# Designing a minibinder against GrpE

The target is the nucleotide exchange factor GrpE from Acidaminococcus.

Target sequence: MSELEGAFIQVILESWRFAKGYSKLVEKLDLLERQKYRGRYDWYLRKLREQAERAGFVLKEYDEGTVYDPGMAVKALNADEFPEGTSLVVEQMVEPIILRTDGQLVKLGTILVRGKA

Starting binder sequence: DDEDEDEEFEDFDVEEFEELLKEFFDPEEVRRFMQEFELFFNYANRIKRLFEEKGGSPEVKKLYSILKSFYKSFADFALFLIFELREKRKKKKS

Modelled complex:
Amino acid sequence: MSELEGAFIQVILESWRFAKGYSKLVEKLDLLERQKYRGRYDWYLRKLREQAERAGFVLKEYDEGTVYDPGMAVKALNADEFPEGTSLVVEQMVEPIILRTDGQLVKLGTILVRGKA
Amino acid sequence: DDEDEDEEFEDFDVEEFEELLKEFFDPEEVRRFMQEFELFFNYANRIKRLFEEKGGSPEVKKLYSILKSFYKSFADFALFLIFELREKRKKKKS
């Protein structure tokens, strides 16, 4: 059933991207309102992760500022824009890493990086 | 029998949702946000069609059940936003 799994993986990814898009939109609101909308965002991500796990998948992300290491299961879209030897950190998750519940890698994550200094 | 999994997929007035968002947020940002909303439904509908084509094997039933739960969470999240923005619209008019 790899076609069905493939479609389900895309549902997971779009649901995650929808949540991130929501977070970006609500950043424009005043501080007190942002906290209310942030709470609902956290709830939604928790539900997303629960449903993904029921389907056999685990989503993994790195926080902004995490030191980028080539051993991470991510593709850095803009890494070659930096001089060789530049210390890089995660600026943004573009796609989460998708693992099976047993830890097997299903899909590399995707990030944007920035220079540390 | 689930009381409305297909109706939940169709309960959203996507155009009304987009127009409500545009009252409060930059139209271009709303447009990009709505693209993810539309893509979610495209993939969800693909799973629904695969369920209809491949029948009710245990594996397919399980994934379809999870899709329904996924859509419910998605719908609840979007309805929260709609409700809050309608309340903001009321205060904006008063």

Every structure and outcome we discuss is computed rather than measured, with binding predicted from how a model scores the interface.

## Trial 1: L67M/F74H

We begin with L67M/F74H in the binder's third helix, and the pair scores level with the starting design. M67 gives up leucine's contact with target V11 and only grazes target F8. H74 stays against target F18 and Y44, reaches S15 and adds a hydrogen bond to Y44. Perhaps gains and losses cancel. We keep the starting design.

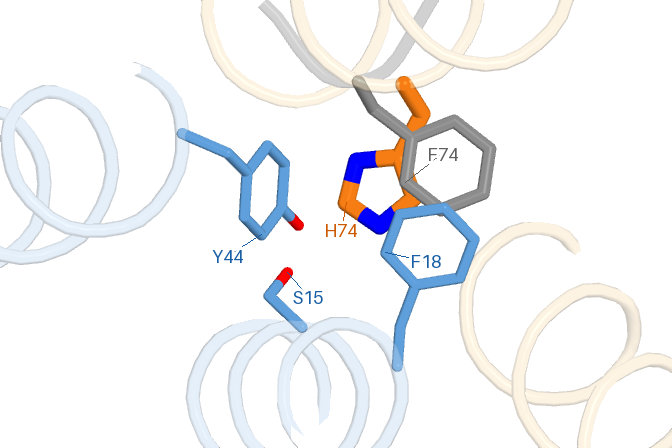
F74H beside target S15, F18 and Y44, with the old side chain in gray, the new one in orange and target residues in blue. Here and below, any dashes link polar atoms that lie close in one sampled model; the discussion ignores those that don't recur across predictions.

## Trial 2: F25L/E36A

F25L/E36A is predicted to strengthen binding greatly. In the second helix, binder E36 lies close to target E14, an acid facing an acid. Alanine removes that charge, stays against target R17 and also touches F18. In the preceding loop, the binder's new leucine keeps contact with the target's own L25 and exchanges target L29 for K28. Binder F17 and F24 join the interface too.

Relief of charge repulsion is a plausible reason, although we cannot separate the two mutations. Both carry forward into the best design so far.

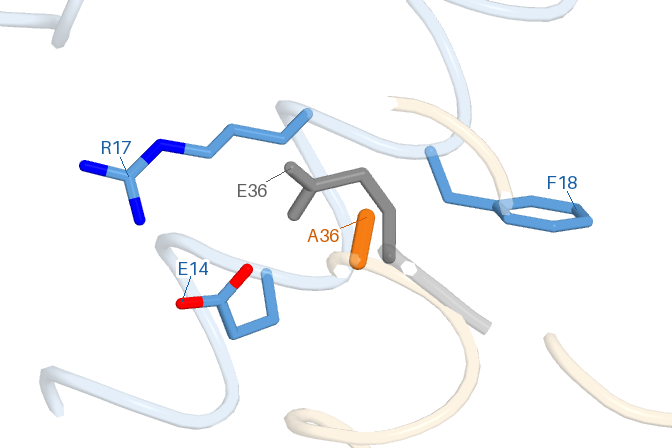
E36A with target E14, R17 and F18.

## Trial 3: F37E/L39I/K62I/F77D

With F37E/L39I/K62I/F77D, the design scores far below the best so far. The model cannot place it reliably, so we have only the old contacts to go on. Binder F37 and F77 both lean on target F18, and F77 also meets Y22, R40 and Y44. Binder L39 touches target E14, while K62 just brushes R54. Two acids on a largely aromatic surface probably cost too much, since charged groups resist leaving water. We discard the set.

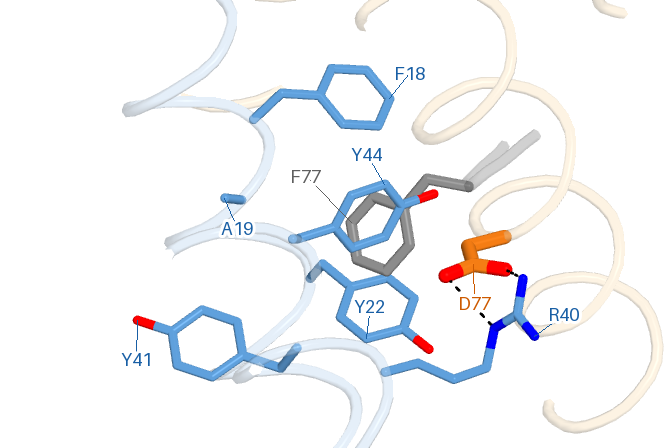
F77D among target F18, A19, Y22, R40, Y41 and Y44.

## Trial 4: F33I/I47V/F70L/F77L

F33I/I47V/F70L/F77L outperforms the best design so far in silico. Each side chain shrinks but remains hydrophobic. In the second helix, I33 keeps target F18 and G21 while releasing Y22 and L25, and V47 keeps target A7 and F8 while releasing L4. In the third, L70 holds target F8, L48 and Q51 without V11 and I12, and L77 holds target F18, Y22 and Y44 without R40.

Notice that these positions now touch less of the target. Smaller side chains may let the helices settle more comfortably, and binder Y43, R46 and F74 do gain contacts. All four mutations carry forward, with the credit shared.

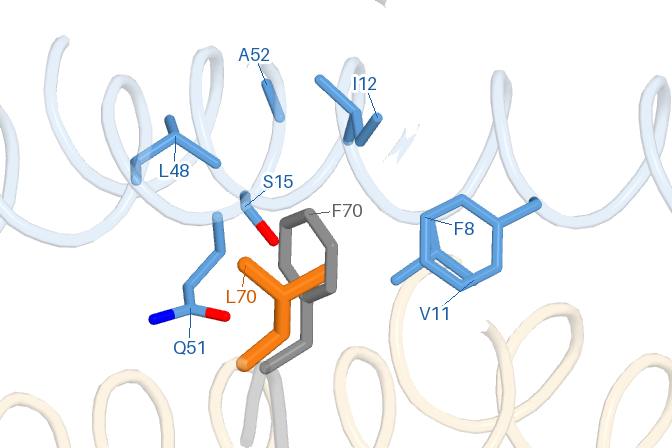
F70L surrounded by target F8, V11, I12, S15, L48, Q51 and A52.

## Trial 5: F40Y/L67F/L70M/L77A

The combination F40Y/L67F/L70M/L77A is inferior by the score to the best design so far. Binder Y40 adds target E14 to its neighbors, F67 adds target F8, and M70 trades target L48 for V11 and I12. Binder A77, however, keeps only target Y44 and loses F18 and Y22. A gap beside those rings could explain the decline, as could crowding near target V11. Nothing carries forward.

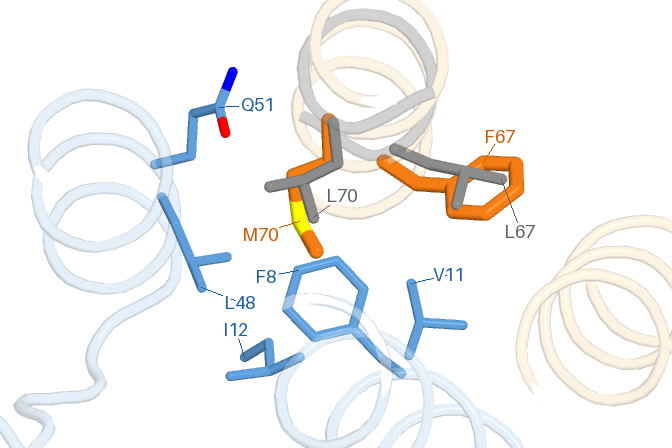
L70M and L67F near target F8, V11, I12, L48 and Q51.

## Trial 6: E29Y/I66W/F74L/K88V

E29Y/I66W/F74L/K88V is predicted to destabilize the complex severely. Binder Y29 rests against target K24, giving up the salt bridge to K28. V88 loses lysine's bridge to target E33 and makes no lasting contact. L74 lets go of target S15, while W66 meets the same target residues as isoleucine: F8, Q51, R54 and A55. Lost charge pairs or tryptophan's bulk could be responsible, but this trial cannot tell us which. We set it aside.

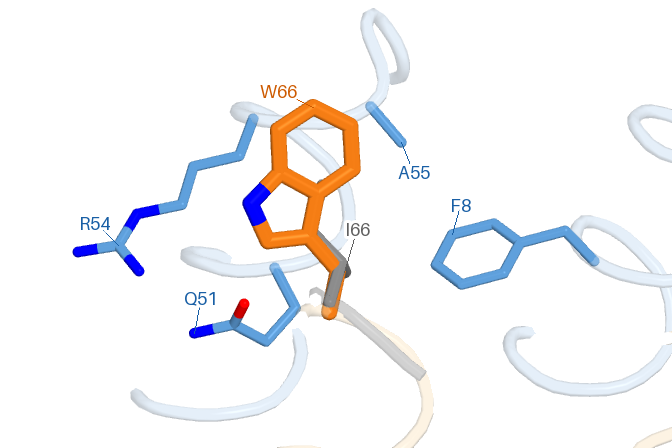
I66W against target F8, Q51, R54 and A55.

## Trial 7: L67W/L85W

Next is L67W/L85W, which underperforms badly in silico. Both leucines sit in the binder's third helix, L67 against target V11 and L85 against target L25. W67 merely skims target F8, and W85 finds no stable partner. Binder F37 and A78 also lose target F18. The large rings apparently fail to fit where leucine does, so both leucines stay.

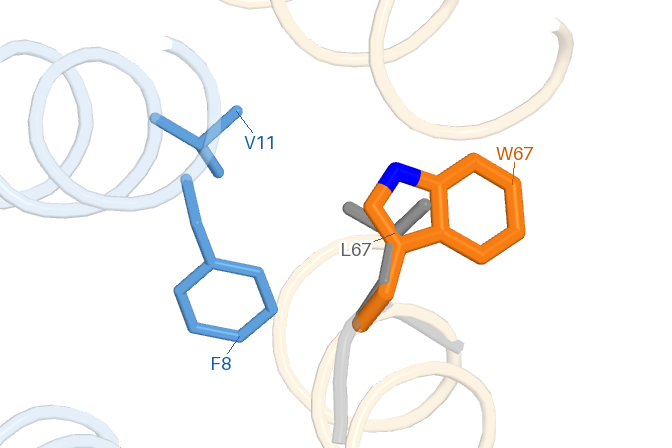
L67W with target F8 and V11.

## Trial 8: A36T/F37L

A36T/F37L leaves predicted binding about where it is. Binder T36 keeps target R17 and F18 and also touches E14, without bringing a negative charge to it. L37 takes over phenylalanine's contact with target F18. This suggests that position 37 can manage with a nonaromatic hydrophobe. The best design so far stands.

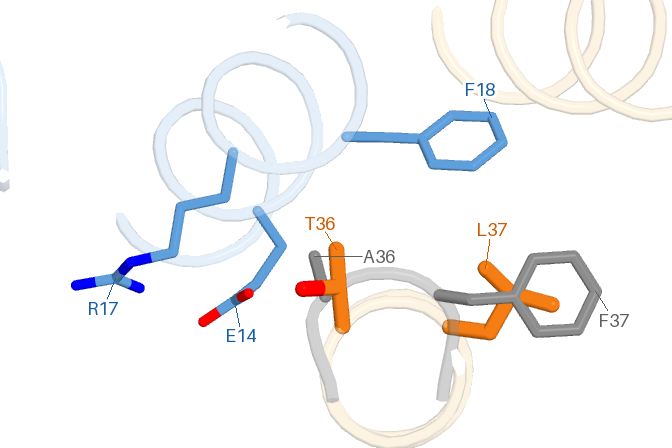
A36T and F37L facing target E14, R17 and F18.

## Trial 9: V60L/K62R/L63F/K88Q

V60L/K62R/L63F/K88Q is neither superior nor inferior by the score. Binder L60 has only a faint contact with target L4, R62 preserves the hydrogen bond to the backbone of target R54, and F63 covers target F8 and A55 as leucine does. Q88 replaces the salt bridge to target E33 with a hydrogen bond to Y37. That bridge therefore looks dispensable, at least with another polar contact available. We adopt none of these.

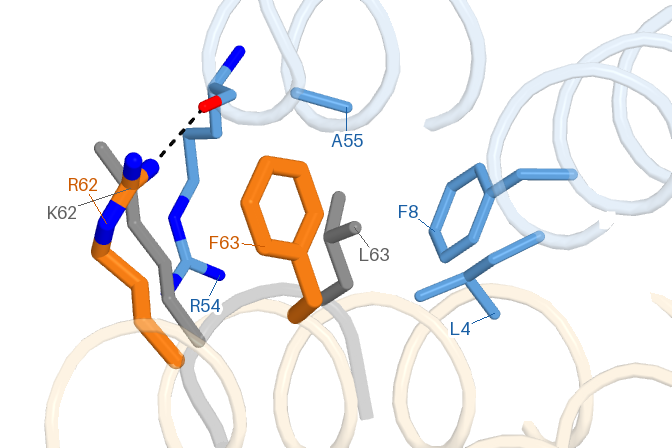
L63F and K62R alongside target L4, F8, R54 and A55.

## Trial 10: F74L/L81I

For F74L/L81I, the predicted stability of the complex hardly moves. Binder L74 drops target S15 but retains F18 and Y44, and I81 keeps target Y22 while shifting from L25 to F18. The aromatic patch stays covered, which may be enough. F74L is thus an unlikely sole cause of the decline in trial 6. We continue without either mutation.

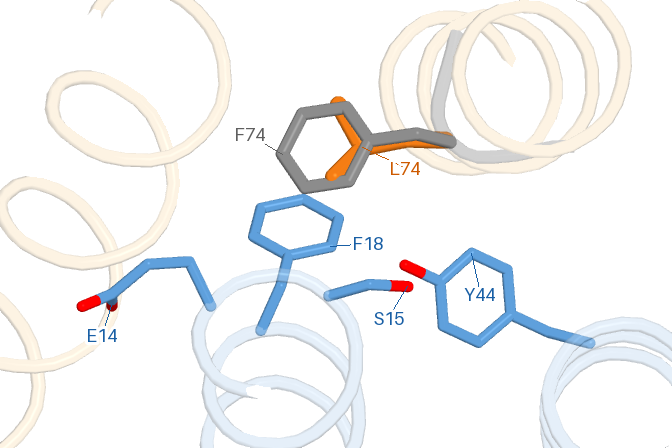
F74L near target E14, S15, F18 and Y44.

## Trial 11: A36I/F40A

A36I/F40A is predicted to weaken binding sharply. Binder I36 touches target R17 and F18, just as alanine does. At position 40, phenylalanine lies across target V11 and S15, whereas alanine scarcely reaches V11 and E14. Binder I33 also loses target F18 and G21. Removing the ring is the likelier cause, though the branched I36 may disturb its neighbors. The pair is dropped.

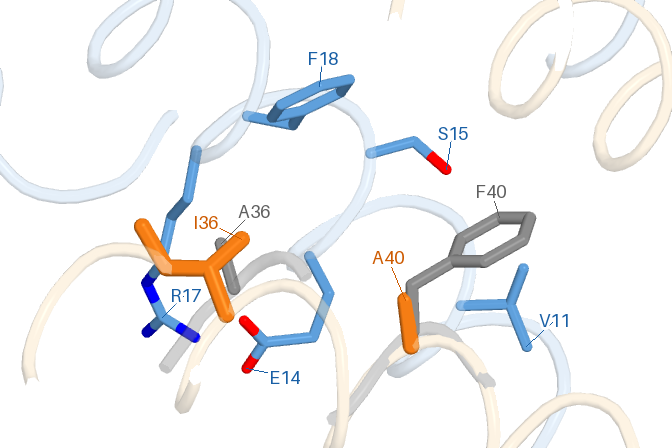
A36I and F40A opposite target V11, E14, S15, R17 and F18.

## Trial 12: A36R/I66Q

A36R/I66Q performs on a par with the best design so far in silico. Binder R36 forms a salt bridge with target E14 but also approaches the positive R17, so attraction and repulsion may offset each other. Q66 keeps target F8, R54 and A55 and loses Q51, suggesting that this position tolerates a polar side chain. Neither mutation is kept.

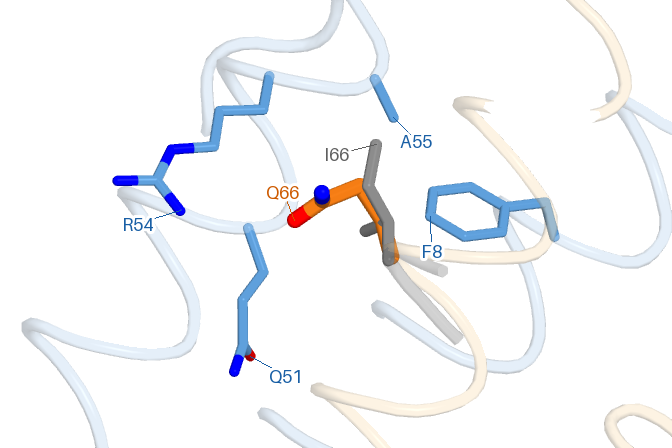
I66Q beside target F8, Q51, R54 and A55.

## Trial 13: S73Y/L81F

S73Y/L81F scores about even with the best design so far. Binder Y73 extends beyond target Y44 to W43, K47 and Q51, and F81 adds target F18 and G21 to Y22 and L25. Meanwhile, binder F74 loses target Y44 and binder E29 loses its bridge to target K28. The rings may simply redistribute contact, and we leave them behind.

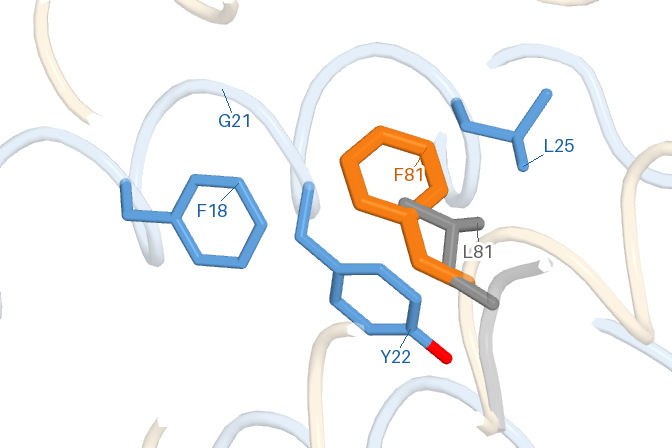
L81F with target F18, G21, Y22 and L25.

## Trial 14: L25Y/S69H/L70Y/L85Y

L25Y/S69H/L70Y/L85Y proves far inferior by the score. Binder Y25 adds a hydrogen bond to the backbone of target L25, and H69 stays beside target Q51. Y70 reaches target V11, I12 and S15 and hydrogen bonds to the backbone of L48 and A52. Y85 leaves target L25 for Y37.

Despite the new bonds, binder F17 and F37 lose target F18. The added bulk may push the binder out of register, and we retain none of it.

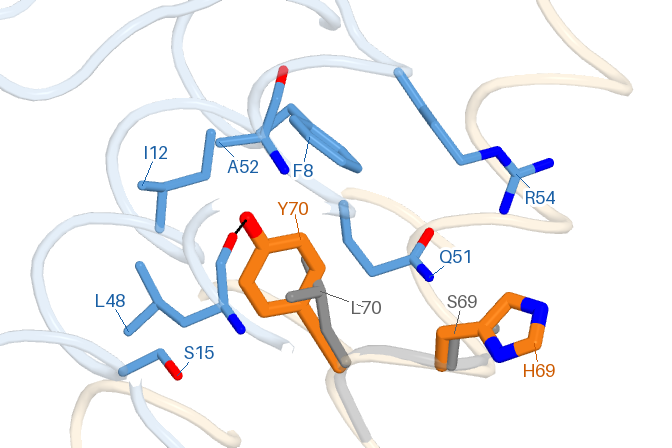
L70Y and S69H among target F8, I12, S15, L48, Q51, A52 and R54.

## Trial 15: F40M/F80E

The pair F40M/F80E is predicted to destabilize the complex markedly. Binder M40 still meets target V11 and S15, although it lacks a rigid ring. Binder F80 spans target Y22, K36, Y37 and R40, whereas glutamate engages only R40, forming a salt bridge. That charge pair seems a poor exchange for broad aromatic contact, but M40 may contribute too. Both phenylalanines stay.

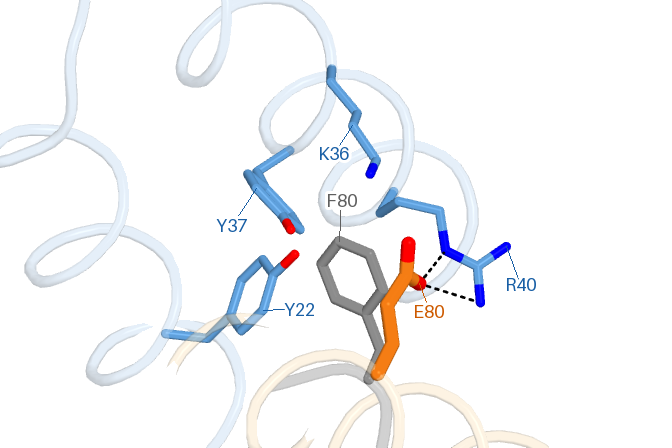
F80E facing target Y22, K36, Y37 and R40.

## Trial 16: F17E/V60L/L63W/L77E

F17E/V60L/L63W/L77E scores far below the best design so far. In the binder's first helix, E17 loses hold of target F18. L60 again only grazes target L4, and W63 keeps target F8 while exchanging A55 for L4 and E5. Binder E77 forms a salt bridge with target R40, but loses Y22 and sits against F18 and Y44. As in trial 3, acids beside this aromatic patch are a likely liability. We discard the set.

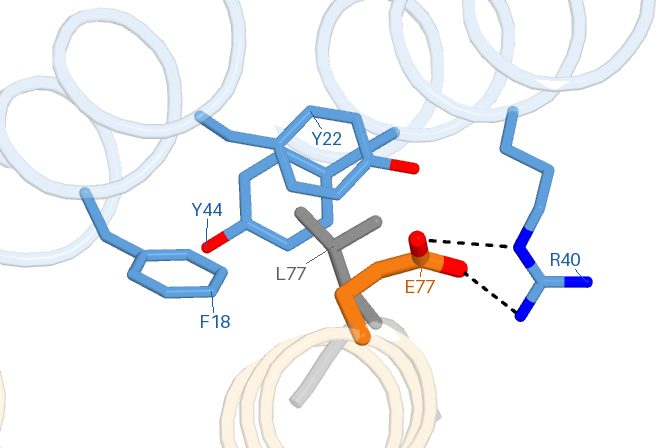
L77E with target F18, Y22, R40 and Y44.

## Trial 17: S69N/S73P

S69N/S73P makes no clear difference to predicted binding. Binder N69 touches target Q51 as serine does, and P73 adds target W43 and K47 to Y44. Proline usually strains a helix, and the contacts do not explain why it is tolerated here. The serines remain.

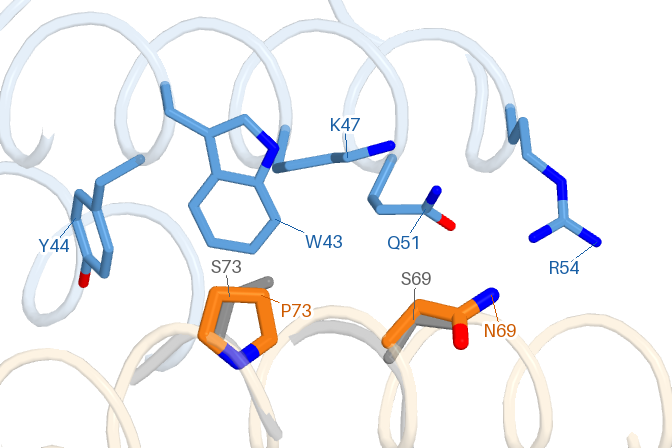
S73P and S69N near target W43, Y44, K47, Q51 and R54.

## Trial 18: I66L/L85N

I66L/L85N underperforms by a wide margin in silico. Binder L66 keeps target F8, R54 and A55 and loses Q51, the same pattern that was tolerated with glutamine in trial 12. Binder N85 loses target L25 and finds no lasting replacement. Suspicion therefore falls on position 85, though no trial changes it alone. We keep neither mutation.

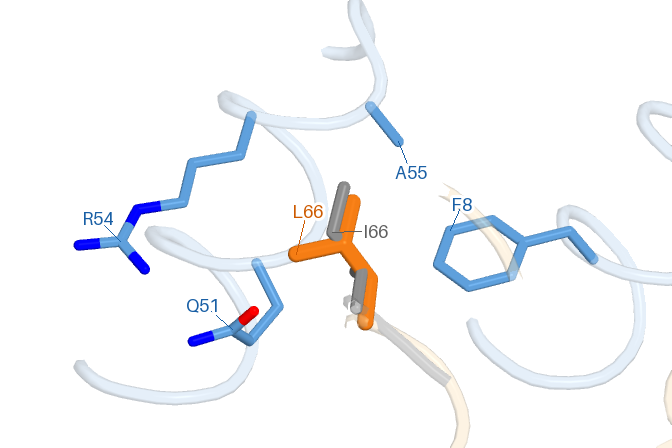
I66L beside target F8, Q51, R54 and A55.

## What the predictions favor

The best design overall comes from trial 4 and carries F25L/F33I/E36A/I47V/F70L/F77L. It scores far above the starting design, and its interface is predicted with confidence.

Final binder sequence: DDEDEDEEFEDFDVEEFEELLKEFLDPEEVRRIMQAFELFFNYANRVKRLFEEKGGSPEVKKLYSILKSLYKSFADLALFLIFELREKRKKKKS

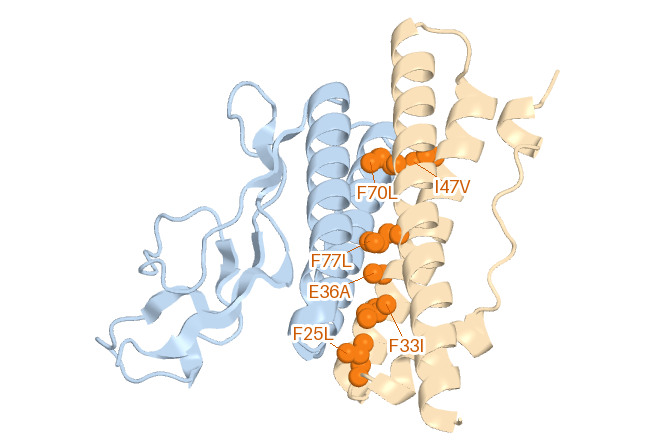
The whole final complex, with the target in pale blue, the binder in pale orange and side chains that differ from the start as orange spheres.

The predictions favor well-fitted hydrophobic side chains along the binder's second and third helices. Around target F18, Y22 and Y44, binder positions 33, 37, 74, 77 and 81 carry the interface, with leucine or isoleucine often sufficient. Around target F8 and V11, the favored design uses V47 and leucines at 63, 67 and 70.

Three binder residues look especially worth preserving: F40 against target V11 and S15, F80 against target Y22, K36, Y37 and R40, and L85 against target L25. Every trial that replaces one of them scores lower, though always alongside other mutations. At binder position 36, between target E14 and R17, alanine serves well, and threonine or arginine appears acceptable. Binder positions 69 and 73 seem more permissive.

The predictions argue against an acid facing target E14, acids in place of the hydrophobes around target F18 and Y22, alanine at binder positions 40 or 77, and tryptophan or tyrosine in place of the binder's leucines at 67, 70 or 85. For this target, they favor keeping the hydrophobic surface snugly covered over adding bulk or trading that cover for a salt bridge.